Mutating a nanobody against a Gilliamella DUF4123 protein

Our target is a DUF4123 domain-containing protein from Gilliamella: MTTPKTSLPQFSITENIPESINGELGHRHEDEPVYCYAIVDCAHFDACFYKMFIKNPNITSYPLLADTPYSKSSEAGPLLVKIEPDREENQDIINEILFAQEEKPSVLWFWSKLPFLVLKKYLKELLFAENQDGKKYFLRFYDPRCFIDMLEIFKADNNIDRYLKKIECWAYYLDSQYYYINKDS

Our starting nanobody, numbered sequentially rather than by an antibody scheme, is: QVQLVESGGGLVQAGGSLRLSCAASGFTFSGGPVAWFRRAPGKEREFVAYITWSAGYTEYTDSVKGRFTISRDHAKNTVSLQMNSLRPEDTAVYYCAKAVGFSKGEYDYWGQGTRVTVSA

Folding the sequences together gives this model.
Amino acid sequence: MTTPKTSLPQFSITENIPESINGELGHRHEDEPVYCYAIVDCAHFDACFYKMFIKNPNITSYPLLADTPYSKSSEAGPLLVKIEPDREENQDIINEILFAQEEKPSVLWFWSKLPFLVLKKYLKELLFAENQDGKKYFLRFYDPRCFIDMLEIFKADNNIDRYLKKIECWAYYLDSQYYYINKDS
Amino acid sequence: QVQLVESGGGLVQAGGSLRLSCAASGFTFSGGPVAWFRRAPGKEREFVAYITWSAGYTEYTDSVKGRFTISRDHAKNTVSLQMNSLRPEDTAVYYCAKAVGFSKGEYDYWGQGTRVTVSA
Repeated sequence: MTTPKTSLPQFSITENIPESINGELGHRHEDEPVYCYAIVDCAHFDACFYKMFIKNPNITSYPLLADTPYSKSSEAGPLLVKIEPDREENQDIINEILFAQEEKPSVLWFWSKLPFLVLKKYLKELLFAENQDGKKYFLRFYDPRCFIDMLEIFKADNNIDRYLKKIECWAYYLDSQYYYINKDS
Repeated sequence: QVQLVESGGGLVQAGGSLRLSCAASGFTFSGGPVAWFRRAPGKEREFVAYITWSAGYTEYTDSVKGRFTISRDHAKNTVSLQMNSLRPEDTAVYYCAKAVGFSKGEYDYWGQGTRVTVSA
């Protein structure tokens, strides 16, 4: 066990953003802002984890199962979180996400110029697929253990792939290291 | 070796206040909840309040809402319970507990307790 003298770990995911995200952390006059988001898989955790997002008015979050046939499972579902590291009141919640991803494979990070309300809609659509027989499936695309495979499936559908090109970079933490996928890969 | 040490208990008149403190020895608190539980004479241990260490999200049992406040201090590596408007039914041994994460649904480390007696 490490015994630091003074402080909690600092958020540093932004240090690992691929170089292709030029000027990316927001406020440059000449570039559109690029926002940071996370999808957190609350199925791994107690209800206290989910509640600390949903009941916090300073955190922009949305349970992606809301307003779907699976809405009763929202406390154990994928939770979209807007990551705003420049806001002091957000630092502590970001640290809880960082702690959680080391405990379980539970967090998919991504960066996009798209605003939160647009992403809500599109990410909900990625949760559901239909095969040629009309059978519907729930897709755990946000699971770090299978995300690469799910992304290949999405890229094969031109309608979905054109939309995915609006995501500048994805990242996930697995086996004590980060993996990155930018939009040009 | 993880040790939790409660302090601040004592005898107080109804309507009074006490502040309990929980310190971690041999480690720094980390993410996940830290909680207070209590056990009144002849009763089962019951949940009082928790705080998540990093985010500071809190919940309270109904009987203490508005009277008790749980807080954490990252620099001192402590969790506190401010107890106001105390009632005789708050008489109990108060225990600090720490869960090591969010996934287990139970508390892994417990203190020895500090006694609170509220006289009529």

Every structure and outcome here comes from computation, not from measurement.

We begin with two binder mutations, Gly31→Met in CDR1 and Ala55→Gly in CDR2. Gly31 grazes the target's Glu96 and Phe99, while Ala55 rests against Glu96 and hydrogen-bonds to it through the backbone. Compared with the start, the pair produces far looser predicted binding. No reliable pose emerges, and we cannot apportion the blame.

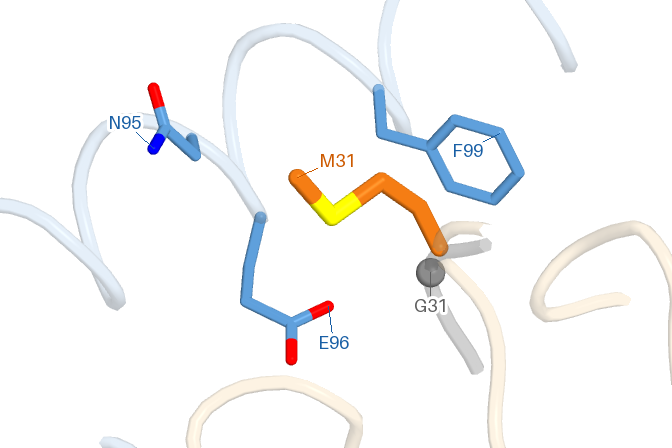
Gly31→Met, with the old residue gray, the new one orange, and the target's Asn95, Glu96 and Phe99 blue. Throughout, dashed lines are the polar contacts of just the one model drawn; the text counts only contacts that most of the models share.

The next step pairs Ser30→Arg in CDR1 with Ser103→Lys in CDR3. Ser30 brushes the target's Phe99, and Ser103 hydrogen-bonds to the target's Glu103 through both backbone and side chain. In silico, affinity improves, and this becomes the current lead. Arg30 lies against Phe99 and forms a salt bridge with the target's Glu102, while Lys103 keeps the backbone bond. The binder's Gly32, Pro33 and Lys104 also gain contacts. The new charge pair may help, but this step cannot separate the mutations.

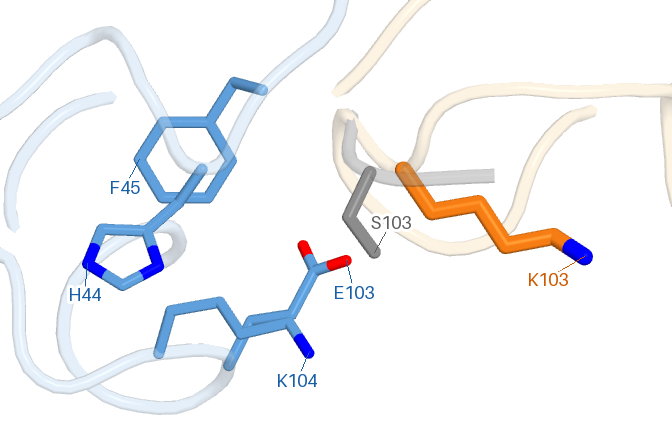
Ser103→Lys, with the target's His44, Phe45, Glu103 and Lys104.

Now we try Lys104→Pro in CDR3. This lysine hydrogen-bonds to the target's Ala43 backbone and leans on its loop residues Phe45 and Asp46. Predicted binding deteriorates sharply, with no dependable pose. Proline lacks lysine's reach and constrains the backbone, and either could matter.

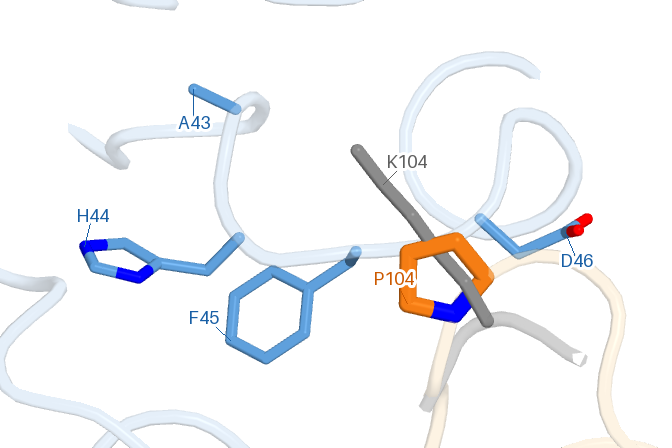
Lys104→Pro, with the target's Ala43, His44, Phe45 and Asp46.

Lys104→Glu replaces the same lysine, beside the same loop. Our calculations indicate that it strongly disfavors complex formation. The binder finds no convincing placement, plausibly because a negative charge now faces the target's Asp46 and the hydrogen-bond donor is gone.

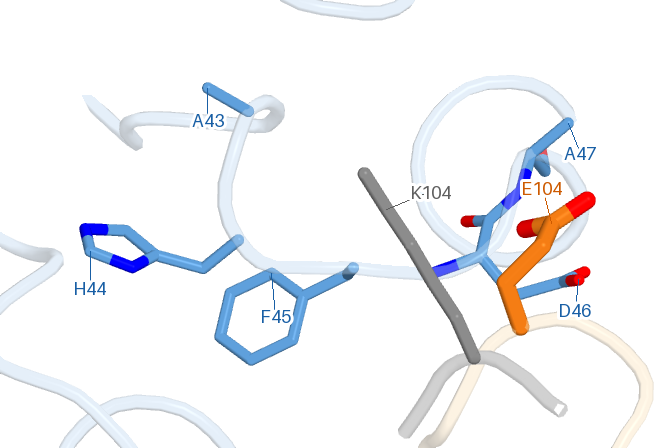
Lys104→Glu laid onto the earlier pose, with the target's Ala43 through Ala47.

Next door we make Lys103→Asn, where the lysine's backbone bonds to the target's Glu103. Versus the current lead, the variant is predicted to bind worse. Asn103 loses that bond and only skims the target's Asp46 and Lys104. A positive side chain may better suit the nearby acids.

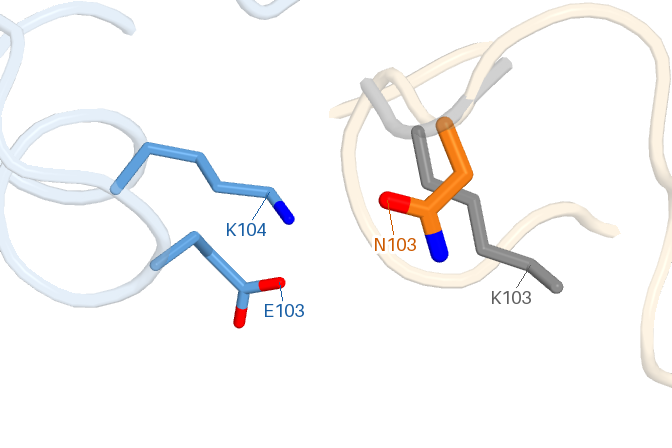
Lys103→Asn, with the target's Glu103 and Lys104.

In CDR2 we try Ser54→Leu. The serine touches the target's Asp92 and Glu96, with a backbone hydrogen bond to the latter. The computed verdict is an improvement, and we carry it forward. Leu54 keeps the Glu96 contacts and meets the target's Asn95 in place of Asp92. The binder's Ala55 gains the target's Ile93, although Lys103 loses its backbone bond. Leucine probably covers more of this helix.

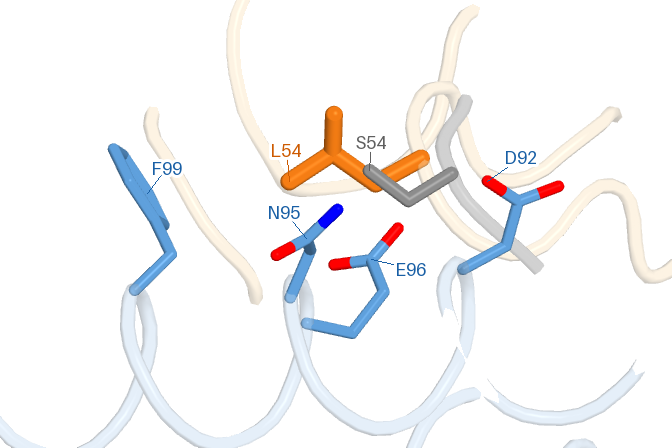
Ser54→Leu, with the target's Asp92, Asn95, Glu96 and Phe99.

Gly31→Pro returns us to the glycine that grazes the target's Glu96 and Phe99. It produces about equivalent predicted binding, so the current lead stands. Pro31 settles against Phe99, but the binder's Arg30 leaves that ring, Gly32 loses its bond to Glu96, and Ala55 loses Ile93. Gains and losses seem to cancel.

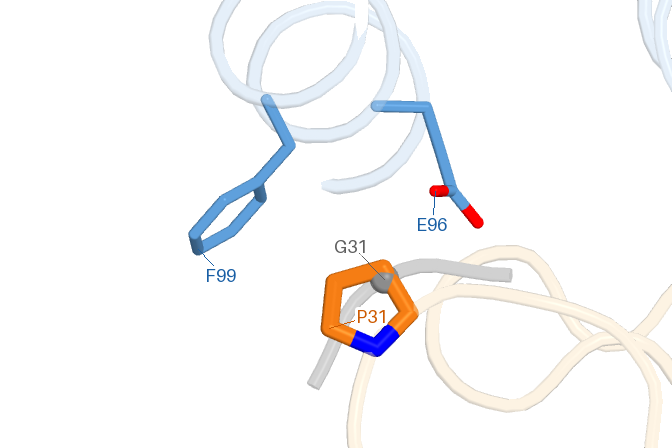
Gly31→Pro, with the target's Glu96 and Phe99.

With Leu54→His, we replace a leucine that rests on the target's Asn95 and Glu96. Modelled affinity declines relative to the current lead. Histidine keeps the same partners and the backbone bond, so the contacts do not explain the loss.

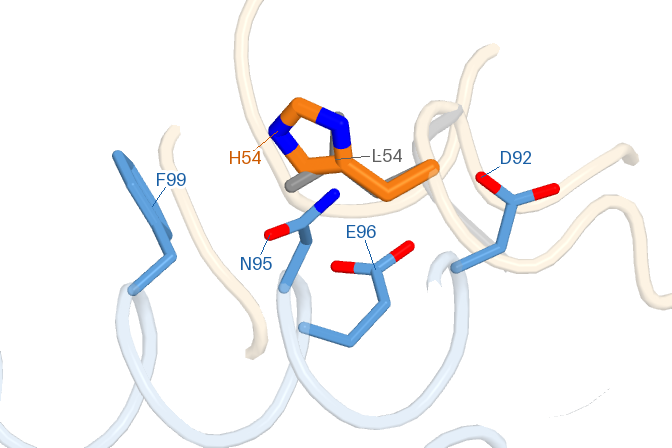
Leu54→His, with the target's Asp92, Asn95, Glu96 and Phe99.

We then combine Glu59→Trp and Lys104→Ser. Glu59, in CDR2, forms salt bridges with the target's Lys51 and Lys55, while Lys104 holds the target's Ala43, Phe45 and Asp46. Predicted binding deteriorates greatly, leaving no trustworthy pose. Each mutation removes a charged contact residue, and either or both could be responsible.

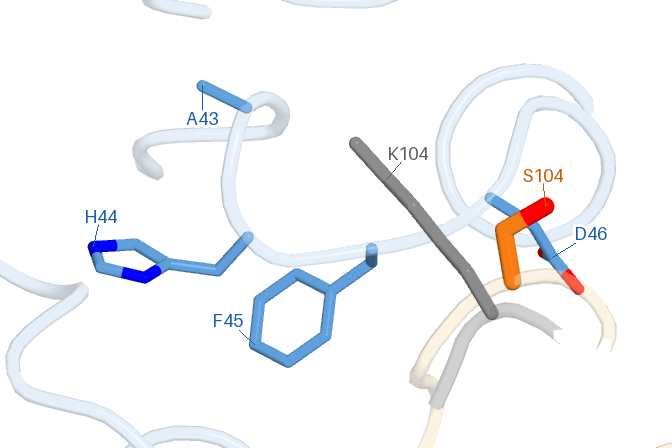
Lys104→Ser, with the target's Ala43, His44, Phe45 and Asp46.

Tyr57→Trp enlarges a CDR2 ring lying across the target's Lys51, Met52 and Lys55. Our calculations find it roughly neutral toward complex formation, and we keep tyrosine. Tryptophan trades Lys51 for the target's Asn56. The binder's Ala55 picks up Met52, but Glu59 loses its bridge to Lys51. The larger ring apparently rearranges contacts without net benefit.

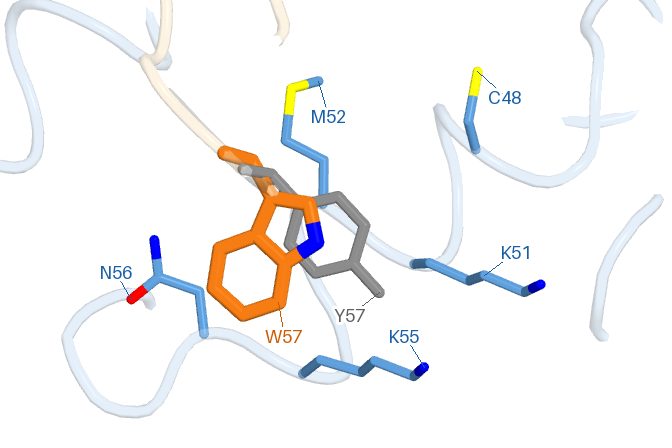
Tyr57→Trp, with the target's Cys48, Lys51, Met52, Lys55 and Asn56.

Next is Arg30→Leu. In the current lead, this arginine lies against the target's Phe99. The variant is expected to bind far worse, and its placement is uncertain. Leucine might look a natural partner for phenylalanine, but arginine's length or charge seems to count for more.

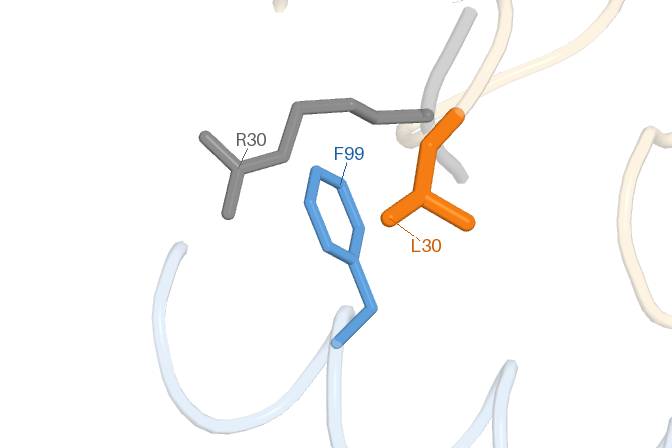
Arg30→Leu laid onto the earlier pose, with the target's Phe99.

Arg30→Ser restores the starting residue at that same Phe99 contact. The prediction is a setback. Serine still touches the ring, so that contact alone cannot explain it. Both replacements remove a positive charge near the target's Glu102, which may matter even though the current lead's model lacks that salt bridge.

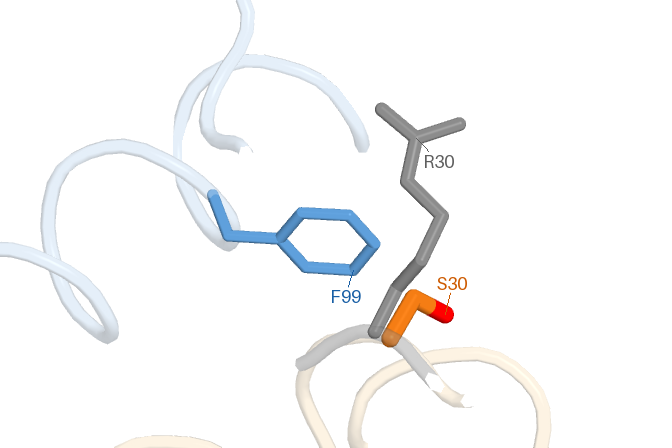
Arg30→Ser, with the target's Phe99.

Now consider Thr52→Val in CDR2, where the threonine sits against the target's Met52. This produces far tighter predicted binding and becomes the current lead. Val52 contacts the target's Glu96 instead, and the binder's Leu54 gains Asp92. Swapping a hydroxyl for a methyl barely changes size, so a plausible explanation is that a polar group no longer has to shed water in a snug space.

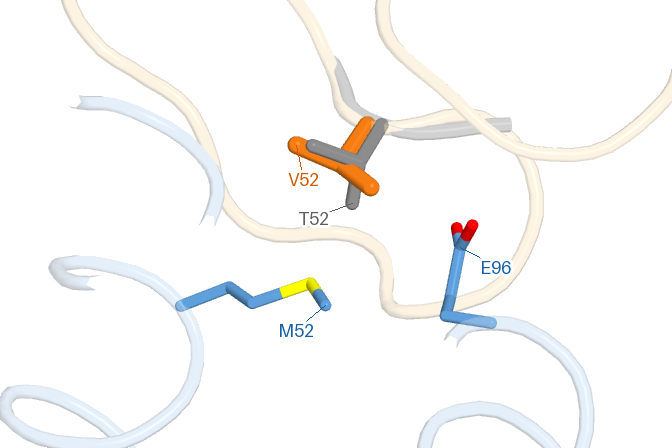
Thr52→Val, with the target's Met52 and Glu96.

Leu54→Gln and Phe102→Arg come together. Leu54 now spans the target's Asp92, Asn95, Glu96 and Phe99. Phe102, in CDR3, nestles among the target's Phe45, Cys48, Phe49, Met52 and Glu96, with backbone bonds to Asp46 and Glu103. In silico, affinity falls steeply, and no clear pose remains. Burying arginine in that largely hydrophobic pocket is probably costly, though glutamine may contribute too.

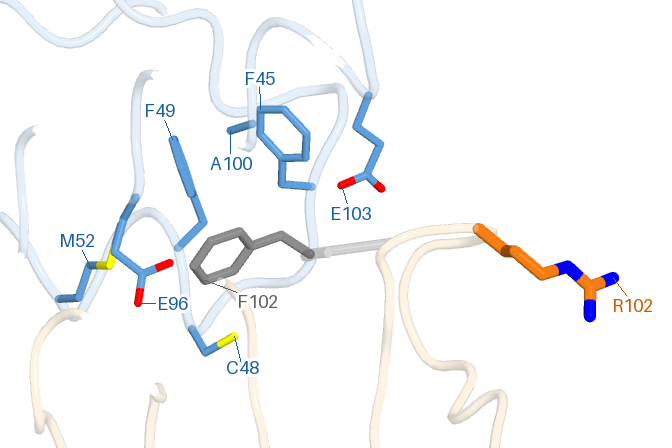
Phe102→Arg laid onto the earlier pose, with target residues including Phe45, Cys48, Phe49 and Met52.

With Ala55→Tyr, we change an alanine tucked against the target's Ile93 and Glu96. Predicted binding deteriorates severely. Tyrosine instead meets the target's Lys55, Asn56 and Pro57, hydrogen-bonding to the Lys55 backbone. Meanwhile the binder's Arg30, Leu54 and Phe102 lose their links to Glu102, Phe99 and Glu103, respectively. The ring seems too large for alanine's niche.

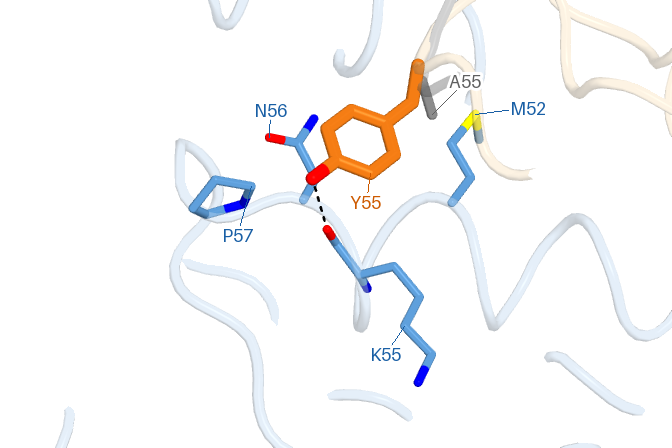
Ala55→Tyr, with the old binder laid onto the new pose beside the target's Met52, Lys55, Asn56 and Pro57.

Val52→His replaces the valine touching the target's Glu96. Our calculations indicate that it heavily disfavors the complex, and they give no credible pose. Histidine is larger and more polar, which fits our reading that this space prefers a compact, nonpolar residue.

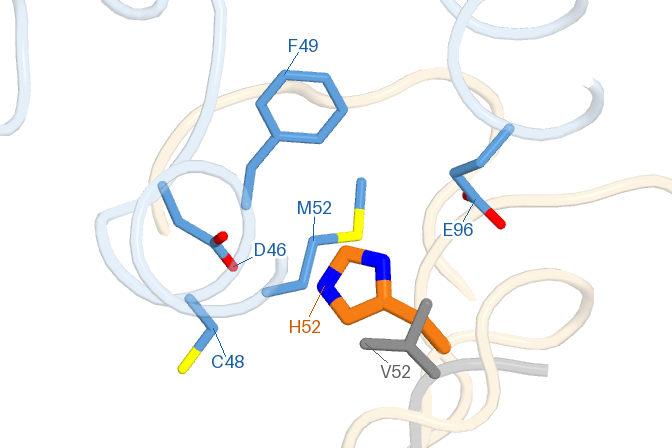
Val52→His, with the target's Asp46, Cys48, Phe49, Met52 and Glu96.

Phe102→Val changes only the residue in the target's pocket around Phe45, Phe49 and Met52. Versus the current lead, it is predicted to bind far worse. The binder adopts a different pose, with Val102 against the target's Phe11 and Leu98. Valine is hydrophobic, but presumably too small to fill the original pocket.

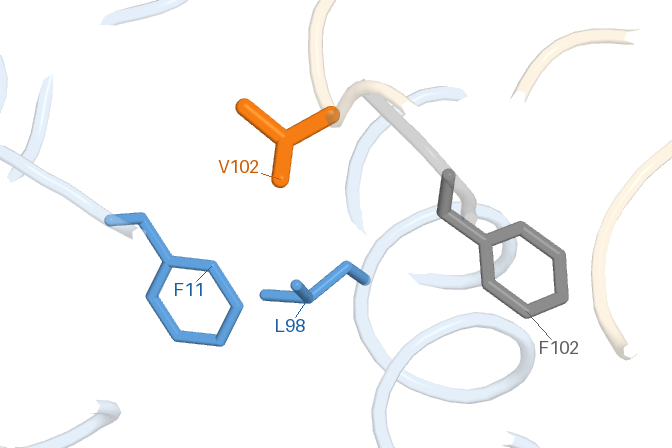
Phe102→Val, with the old binder laid onto the new pose beside the target's Phe11 and Leu98.

Val100→Leu alters a CDR3 residue that only just reaches the target's Glu103. The computed result is a setback. Leucine makes the same marginal contact, while the binder's Arg30 loses its salt bridge to Glu102. The local contacts offer no explanation, so the effect may be indirect.

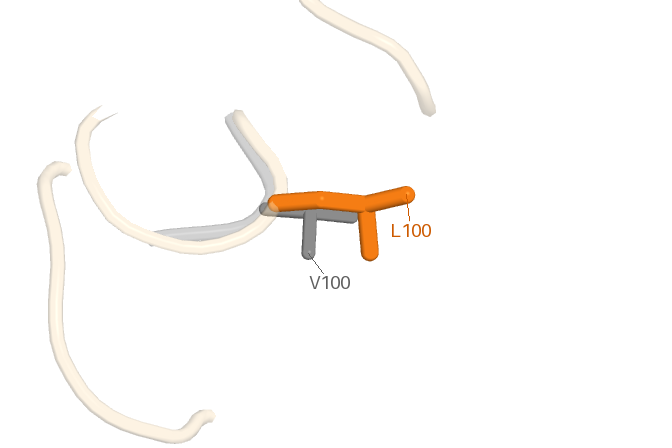
Val100→Leu, with no target residue close enough to draw.

The best design overall carries Ser30→Arg, Thr52→Val, Ser54→Leu and Ser103→Lys, and is predicted to bind far better than the start, with a confidently modelled interface. Its sequence is: QVQLVESGGGLVQAGGSLRLSCAASGFTFRGGPVAWFRRAPGKEREFVAYIVWLAGYTEYTDSVKGRFTISRDHAKNTVSLQMNSLRPEDTAVYYCAKAVGFKKGEYDYWGQGTRVTVSA

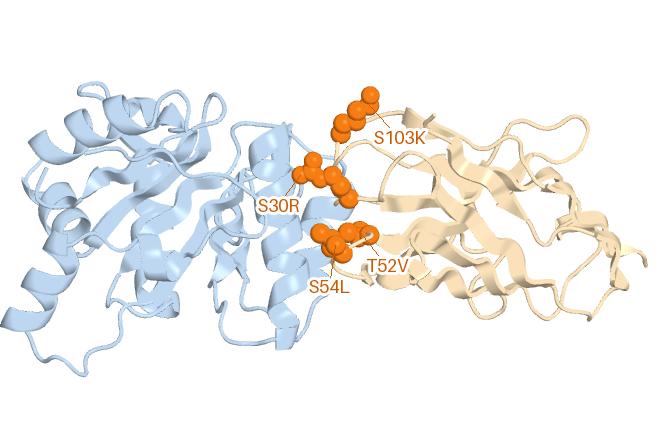
The whole final complex, with the target pale blue, the binder pale orange and the side chains changed from the start as orange spheres.

So what does this target want? The predictions favor a binder with phenylalanine at 102, filling the pocket lined by the target's Phe45, Cys48, Phe49 and Met52. Against the helix bearing the target's Glu96, they favor nonpolar side chains of matching size: valine at 52, leucine at 54 and a small alanine at 55. Glu96 itself takes hydrogen bonds from the binder's backbone at 32, 54 and 55.

Around this core, the favored binder has Arg30 by the target's Phe99 and Glu102, Lys103 by its Glu103, and Lys104 reaching its Ala43 backbone. Binder position 57 accepts tyrosine or tryptophan, and Glu59 pairs with the target's Lys51, though we never test it alone. The predictions argue against shrinking the pocket residue, putting a polar group at 52, adding bulk at 55 or 100, or giving up the positive side chains at 30, 103 and 104.